Researcher: The nanobody covers a largely helical face, with adjoining loops and strand residues, of a response regulator receiver protein from Desulfovibrionaceae.

The target sequence is: MRILVVEDSNTSRMYLQEILKDVTGKETHIGCAASGEEALEKFEERRLAGKGYNLIFMDIILPGIDGLQTLEKIRDIEQKNQTPEDLKSKAIITTALDDATKASRAFFQCEAISYITKPITVEKIQAELNKFGLI

The starting nanobody is: QWQLVESGGGLVQAGGSLRLSCTASGFTFDLRVYGWYRQTAGNEREWVAFIMDAERIMYADSVKGRFTISRDNAKNTVYLQMNSLKPEDTAVYYCATRDLLRLRRASWGQGTPVTVSS

Here is the predicted structure of the unmutated complex.
Amino acid sequence: MRILVVEDSNTSRMYLQEILKDVTGKETHIGCAASGEEALEKFEERRLAGKGYNLIFMDIILPGIDGLQTLEKIRDIEQKNQTPEDLKSKAIITTALDDATKASRAFFQCEAISYITKPITVEKIQAELNKFGLI
Amino acid sequence: QWQLVESGGGLVQAGGSLRLSCTASGFTFDLRVYGWYRQTAGNEREWVAFIMDAERIMYADSVKGRFTISRDNAKNTVYLQMNSLKPEDTAVYYCATRDLLRLRRASWGQGTPVTVSS
């Protein structure tokens, strides 16, 4: 499994990385990005190397382009490169706020599979990954 | 072979209530998100509410506290209870759904008109 974590808070990003290592096991590759722009760069780099990310945790609020703009651009990359539907990256939105319009865009325009409200916990991550058969 | 069919729209006085229904057929999995959108002439569709499960429900600020979305899995039906209706709630209301296991575009109903008179 290859996971990209996009979160601007260093503490939050490290905590989510720790949870993911614990829940998904030692063979999992976890990449991190502190901005949407960095996330796009890492997504494309790994895709070109044939080691693209399968799962993305995307914070909605990021410096620069926000998490939904970032995910839209990721979907554009996948579409431009004719990524098969079953190989497209799965996206889970993380959010600290009740921005309902952005949540709707995530599901109905950006093809997210779920969202998790902060605070992030082992239980929330484990429940969502189990629900989608990722662990 | 799938369908989303909205019903329950109509004409109602300001302050009144309506209950919209969206019945889905041809869909086989509970891992779906459902939403309601509305559209006025000359404008883009505006999101109203969505339901992922009993604990993950969200509303647009303009309807929060007045509208309630719910889901009856046995009937494969999603409801929108609209209370304290205002003239600005006048729109065509659309039901939408996505399969969360397959990364496919949303499926949309044909809409049900709602008119709230002052």
């Amino acid at each position: 499994m290859r996971i990209l974590v996009v979160e601007d808070s260093n503490t939050s990003r490290m905590y989510l990385q720790e949870i993911l290592k614990d829940v998904t096991g030692k063979e999992t590759h976890i990449g991190c990005a502190a901005s949407g722009e960095e996330a796009l760069e890492k997504f494309e780099e790994r895709r070109l190397a044939g080691k693209g990310y399968n799962l993305i945790f995307m914070d909605i609020i990021l410096p620069g382009i926000d998490g939904l703009q970032t995910l839209e651009k990721i979907r554009d990359i996948e579409q431009k490169n004719q990524t098969p539907e079953d190989l497209k990256s799965k996206a889970i939105i993380t959010t600290a706020l009740d921005d309902a319009t952005k949540a709707s865009r995530a599901f109905f325009q950006c093809e997210a599979i779920s969202y998790i409200t902060k605070p992030i916990t082992v239980e929330k991550i484990q429940a969502e990954l189990n629900k989608f058969g990722l662990i | 072979q799938w369908q989303l069919v909205e019903s329950g729209g109509g004409l109602v006085q300001a302050g009144g209530s309506l209950r919209l229904s969206c019945t889905a057929s041809g869909f086989t999995f509970d891992l779906r998100v459902y939403g309601w959108y509305r559209q006025t002439a000359g404008n883009e569709r505006e999101w109203v509410a969505f339901i992922m499960d009993a604990e993950r429900i969200m509303y647009a600020d303009s309807v929060k506290g007045r509208f309630t979305i719910s889901r009856d899995n046995a009937k494969n039906t999603v409801y929108l209870q609209m209370n304290s209706l205002k003239p600005e709630d006048t729109a065509v209301y659309y039901c939408a759904t996505r399969d969360l296991l397959r990364l496919r575009r949303a499926s949309w109903g044909q809409g049900t008109p709602v008119t709230v008179s002052s």

How should I read the results?

Modeller: The structures and binding outcomes are computed predictions, not measurements, and would need experiments to confirm them. Numbering runs sequentially along each chain, with no antibody scheme. Every change is in the binder.

Researcher: In CDR2, M58 rests against target A100, A103 and Y115. What does M58->F do?

Modeller: It ranks about level with the start and is not kept. The ring retains target A100 and A103 but leaves Y115, while binder F50 gains target F108. This looks like an even trade of hydrophobic contacts.

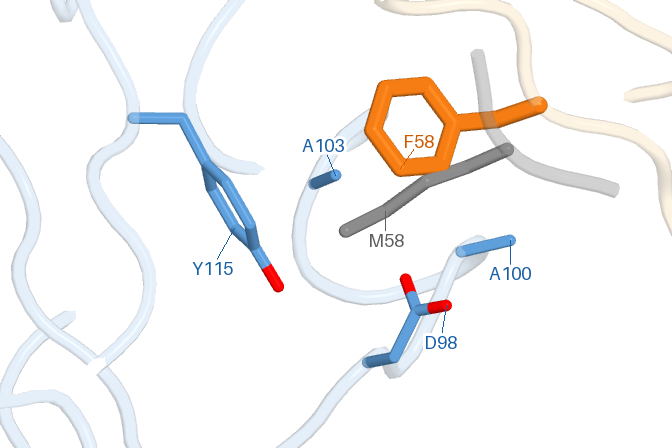
M58->F beside target D98, A100, A103 and Y115, with the old side chain gray, the new one orange and target residues blue. Each close-up shows one of several predicted models, with close polar atoms joined by dashes; only those that persist from model to model count as bonds in the text.

Researcher: V33 in CDR1 touches target F107 and F108, and D53 in CDR2 forms a salt bridge with target K131. What about V33->Y/D53->W?

Modeller: Predicted affinity falls sharply, so the start remains the current lead. No reliable binding arrangement emerges. The large rings may crowd the interface, and tryptophan cannot replace the charge pairing, but their effects cannot be separated.

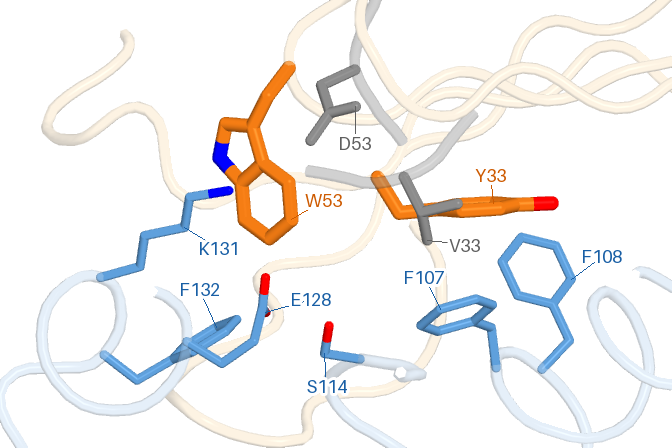
V33->Y/D53->W with target F107, F108 and K131.

Researcher: L103 in CDR3 lies against target K88. How does L103->V fare?

Modeller: It comes out ahead in the prediction and becomes the current lead. Valine keeps target K88 and adds R75 and K90. The shorter, branched side chain probably nestles better among the hydrocarbon stems of these basic residues.

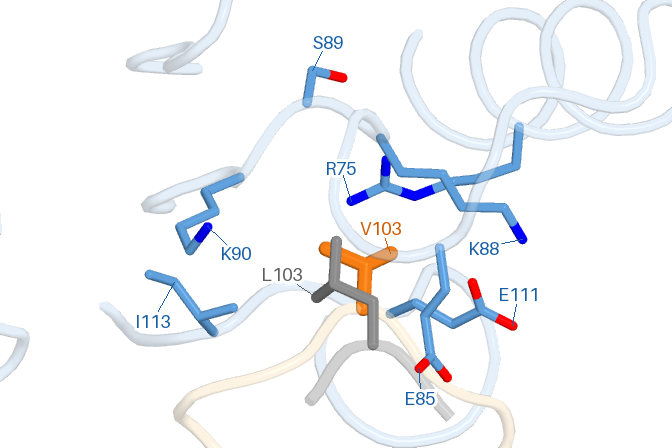
L103->V among target R75, K88 and K90.

Researcher: V33->Y/L100->F alters the valine on target F107 and F108, and a CDR3 leucine touching target F107, I113 and F132. What happens?

Modeller: The calculation strongly disfavors it, and the binder cannot be placed with confidence. Both variants containing Y33 behave this way, suggesting little room beside the target's phenylalanines, though neither isolates that change.

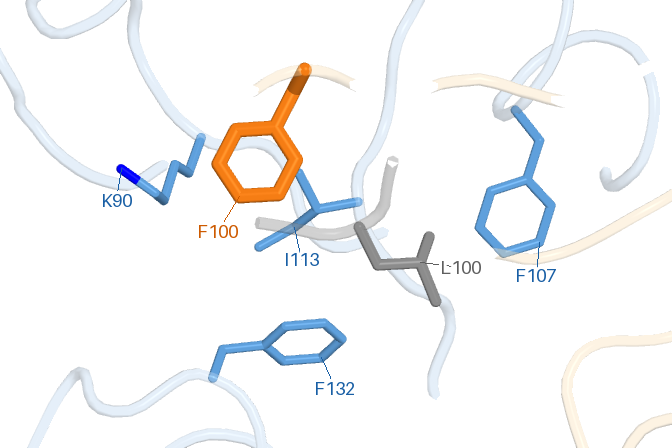
L100->F overlaid on the earlier design's pose, near target F107, I113 and F132.

Researcher: In CDR2, M52 contacts target F107, S114 and Y115, E55 has no stable partner, and M58 meets target A100, A103 and Y115. And M52->I/E55->G/M58->F?

Modeller: Predicted affinity rises, and all three changes carry forward. I52 touches only target F107, and F58 lies on target D98 and A100. Binder R102 gains a salt bridge to target E85, while D53 loses its bridge and binder F50 and R56 lose contacts with target Y115. These contacts do not clearly explain the gain; glycine might let the loop relax.

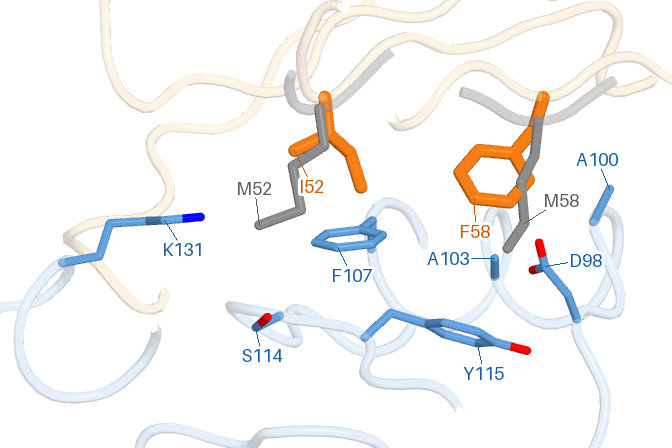
M52->I/M58->F with target D98, A100, F107 and Y115.

Researcher: R56 in CDR2 pairs with target E128 but sits near the target's like-charged K131. R105 in CDR3 grazes target Q79 and E111. What does R56->H/R105->P give?

Modeller: The ranking hardly moves, and the current lead stays. H56 has no lasting contact, P105 brushes target E111, and binder R98 comes off target F108. Losing an attraction and a repulsion together may roughly cancel.

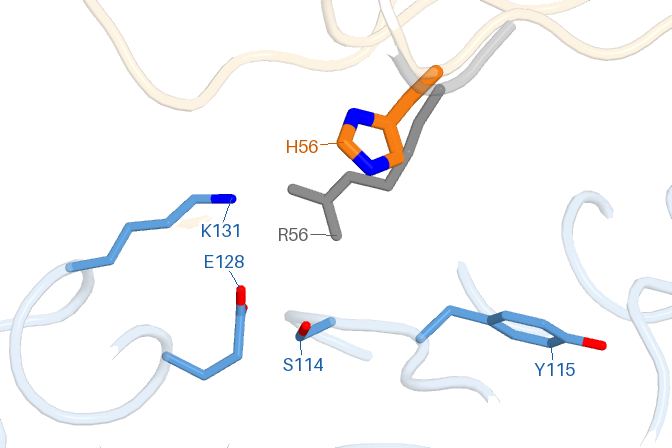
R56->H near target Y115, E128 and K131.

Researcher: In CDR3, R98 hydrogen-bonds to the target backbone at F107 and A112 and lies along F108 and E111. Binder R104 pairs with target E85. What about R98->E/R104->Y?

Modeller: It ranks far lower, with no dependable pose. Glutamate cannot donate those hydrogen bonds and would bring negative charge near target E111, while tyrosine gives up the salt bridge. Either could contribute.

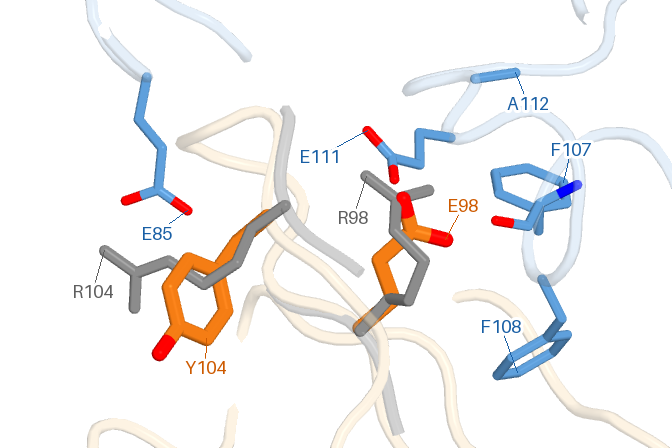
R98->E/R104->Y with target E85, F107, E111 and A112.

Researcher: And R98->N alone, replacing that same backbone-binding arginine?

Modeller: Predicted affinity decreases greatly. Asparagine keeps the bond to target F107 but loses A112, F108 and E111. Elsewhere, binder R102 loses its salt bridge and D53 regains its own. A short polar group apparently cannot span the site as arginine does.

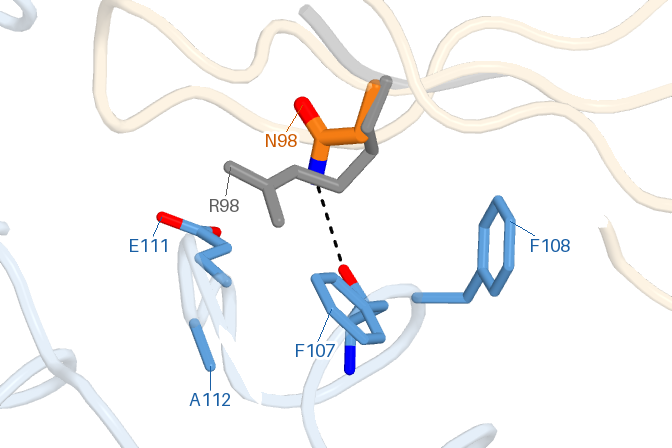
R98->N beside target F107, F108, E111 and A112.

Researcher: F29 in CDR1 makes no consistent contact, and T97 in CDR3 only skims target F108. How does F29->S/T97->F do?

Modeller: The calculation favors it, making it the current lead. Neither new residue engages the target more than before. Binder W47 gains a hydrogen bond to target T101, and D53 pairs with target K131 as R56 leaves that lysine. Binder F50 loses target F107, and R102 loses its salt bridge. The benefit may be indirect, through loop positioning.

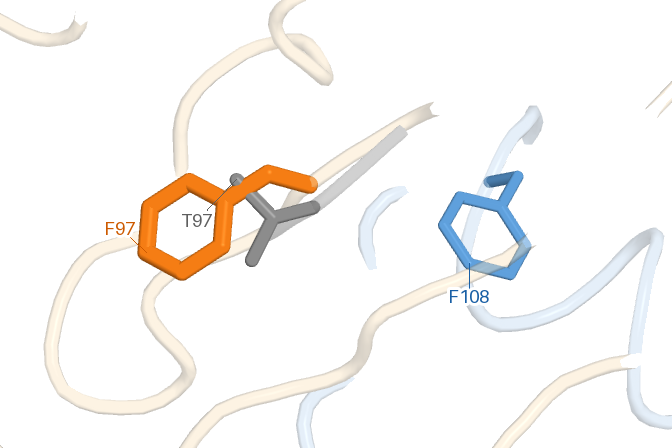
T97->F near target F108.

Researcher: In CDR3, L100 sits on target F107, I113 and F132, and R102 leans on target E85. What follows from L100->E/R102->V?

Modeller: It comes out behind in the prediction. Both replacements make only glancing contact with those partners. A carboxylate probably suits that hydrophobic patch poorly, and valine lacks arginine's reach and charge.

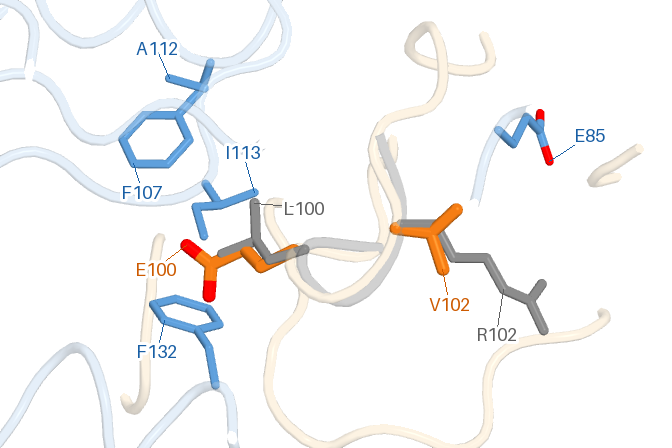
L100->E/R102->V with target E85, F107, I113 and F132.

Researcher: F50 in CDR2 covers target A103, S104 and F108. Binder R98 holds the target backbone, and R102 touches target E85. What about F50->Y/R98->G/R102->N?

Modeller: Predicted affinity falls steeply. Y50 keeps its packing and adds hydrogen bonds to the target backbone at A100 and S104, but G98 loses contact and N102 scarcely reaches target E85. Removing R98 likely outweighs anything the hydroxyl offers.

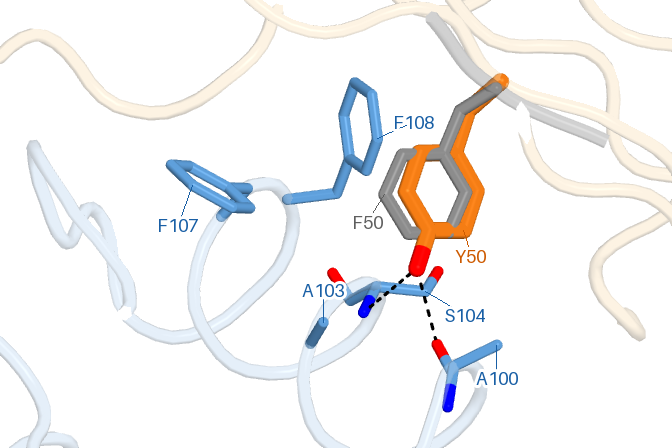
F50->Y beside target A100, A103, S104 and F108.

Researcher: Binder R56 now forms a salt bridge with target D98, and A96 in CDR3 touches target F108. What does R56->N/A96->L do?

Modeller: The variant ranks lower. N56 finds no stable partner, and L96 still meets only target F108. Binder D53 loses its bridge to target K131, and R105 its hydrogen bond to target Q79. Lost polar contacts or leucine's bulk could be responsible.

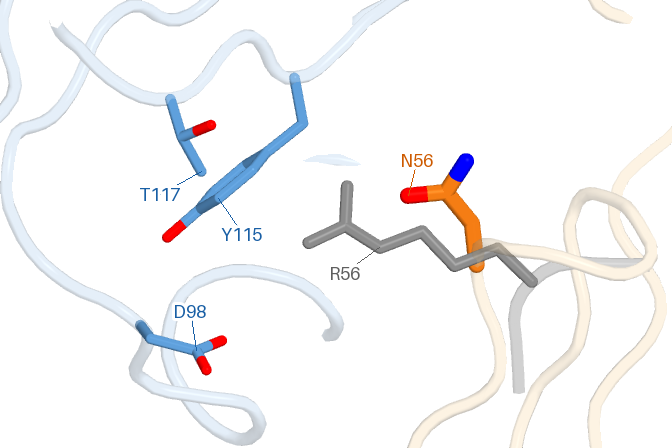
R56->N near target D98, Y115 and T117.

Researcher: L31 in CDR1 rests on target K131 and F132, while R98 engages target F107, E111 and A112. How about L31->M/R98->W?

Modeller: It comes out far behind in the prediction and yields no trustworthy complex. A rigid indole probably cannot reproduce arginine's hydrogen bonds. The methionine's effect is unresolved.

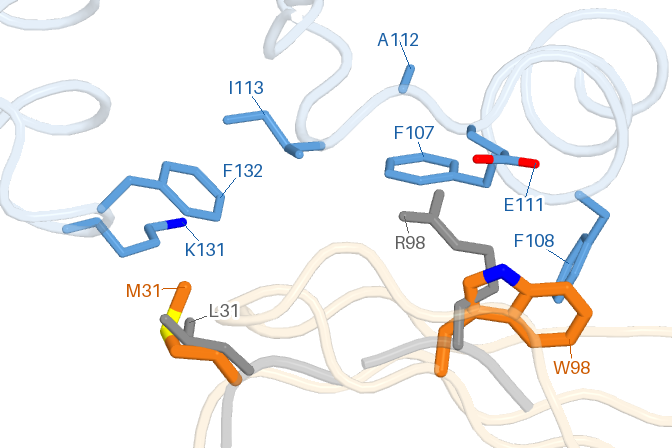
L31->M/R98->W with target F107, A112, K131 and F132.

Researcher: F50->L/R105->P replaces the ring on target A103, S104 and F108, and the arginine hydrogen-bonded to target Q79. What is the result?

Modeller: Predicted affinity increases, and this becomes the current lead. L50 keeps the same partners, P105 settles against target E111, and binder A106 gains target F108. However, binder W47 loses its hydrogen bond, and R56 again approaches target K131. Proline may steady CDR3, or leucine may fit more easily; the earlier variant containing P105 shows no gain, so credit remains uncertain.

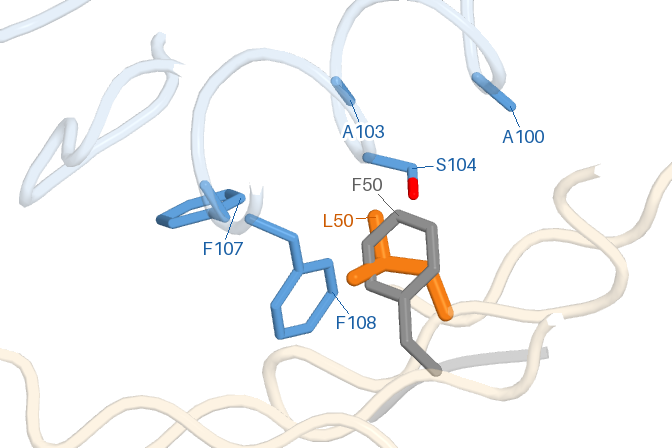
F50->L beside target A103, S104 and F108.

Researcher: R98 still bonds to the target backbone and lies against target F108 and E111. What about R98->V?

Modeller: It is disfavored by the calculation. Valine retains only target F108, although binder W47 recovers its bond to target T101. Hydrophobic contact alone seems unable to replace the backbone bonds.

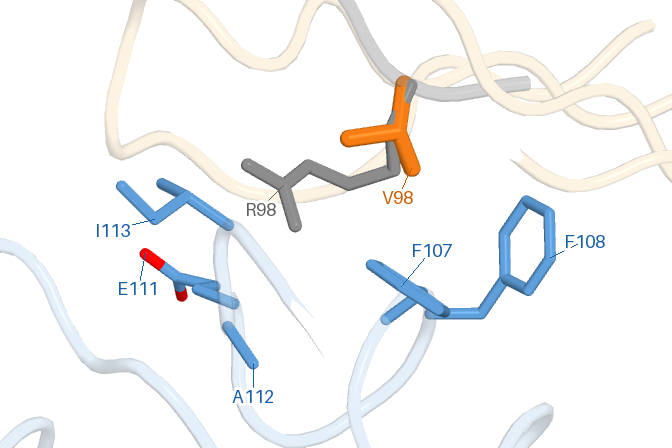
R98->V with target F107, F108, E111 and A112.

Researcher: G35 in CDR1 just brushes target F108, and L100 occupies the patch of target F107, I113 and F132. And G35->Y/L100->W?

Modeller: That ranks much lower, with no convincing placement of the binder. Overcrowding is plausible, but both variants with an aromatic at position 100 also enlarge a CDR1 residue, so its source is unclear.

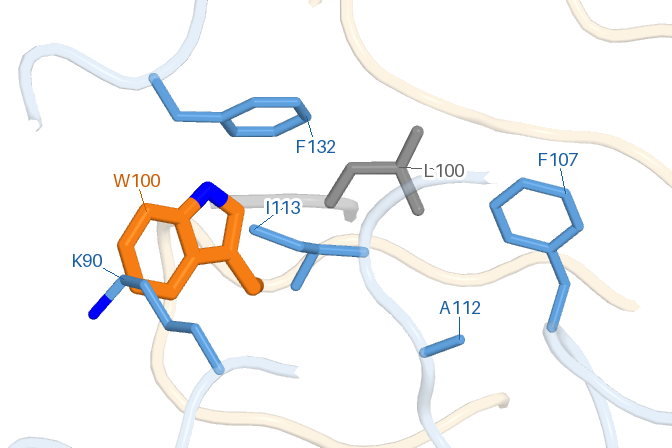
L100->W overlaid on the earlier design's pose, near target F107, I113 and F132.

Researcher: V103 touches target K88 and K90, and its backbone hydrogen-bonds to K88. What does V103->H do?

Modeller: Predicted affinity decreases. Histidine contacts both lysines and target E85, but the backbone bond disappears. Binder L100, R102 and P105 also lose packing against target I113, E85 and E111, respectively. The ring may displace the surrounding loop.

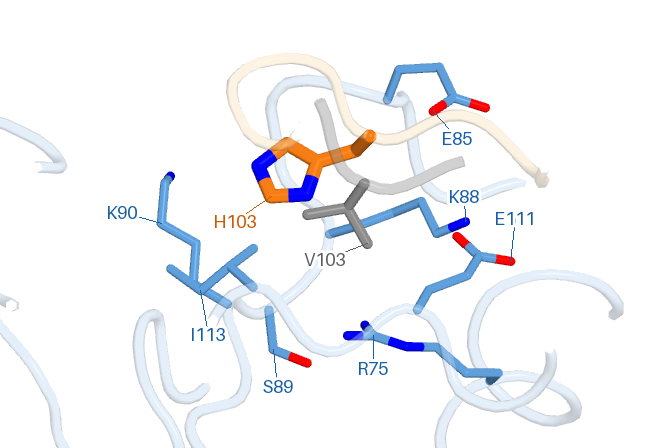
V103->H among target E85, K88 and K90.

Researcher: L50 meets target A103, S104 and F108, and I52 meets target F107. How does L50->F/I52->D compare?

Modeller: It is about even in the prediction, so the current lead stands. F50 adds target F107 while D52 lets go of it, perhaps a compensating exchange. Binder R56 loses both its bond to target Y115 and its unfavorable proximity to K131.

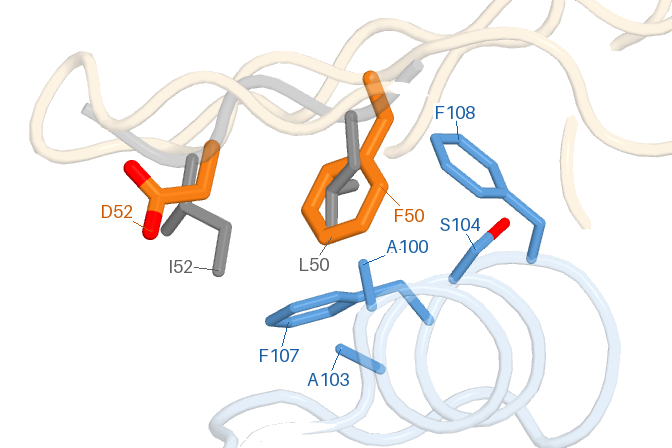
L50->F/I52->D with target A103, S104, F107 and F108.

Researcher: Which design ranks highest overall?

Modeller: The one carrying F29->S/F50->L/M52->I/E55->G/M58->F/T97->F/L103->V/R105->P. It ranks far higher than the start, with a confidently predicted interface.

Its sequence is: QWQLVESGGGLVQAGGSLRLSCTASGFTSDLRVYGWYRQTAGNEREWVALIIDAGRIFYADSVKGRFTISRDNAKNTVYLQMNSLKPEDTAVYYCAFRDLLRVRPASWGQGTPVTVSS

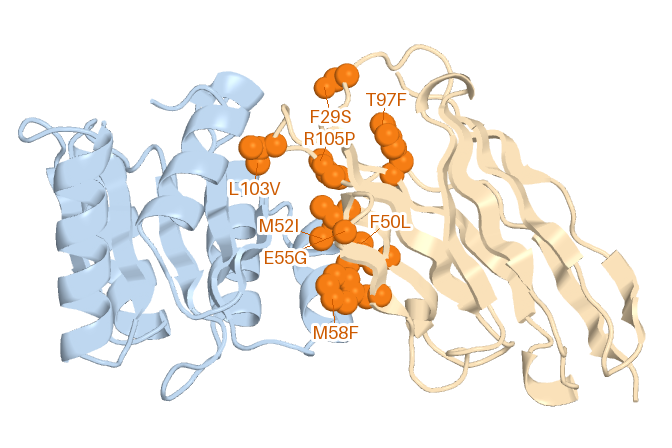
The whole final complex, with the target pale blue, the binder pale orange and side chains differing from the start as orange spheres.

Researcher: What does this target want from a binder?

Modeller: The predictions favor hydrophobic cover around target F107 and F108, supplied by binder V33, L50, I52, A96, L100 and A106. Framework Y37 and W47 contact the same helix, though neither is varied. The clearest preference is arginine at binder position 98, whose length and hydrogen-bond donors appear to suit the target backbone at F107 and A112.

At binder position 103, compact valine is favored over leucine or histidine beside target K88 and K90, while binder R102 and R104 complement target E85. Binder positions 50, 52 and 58 appear more tolerant, and residues with little direct contact may matter through loop shape.

The calculations argue against replacing R98. With less certainty, because the changes come in combinations, they also disfavor large aromatics at binder positions 33, 35 and 100, and negative charge at 100.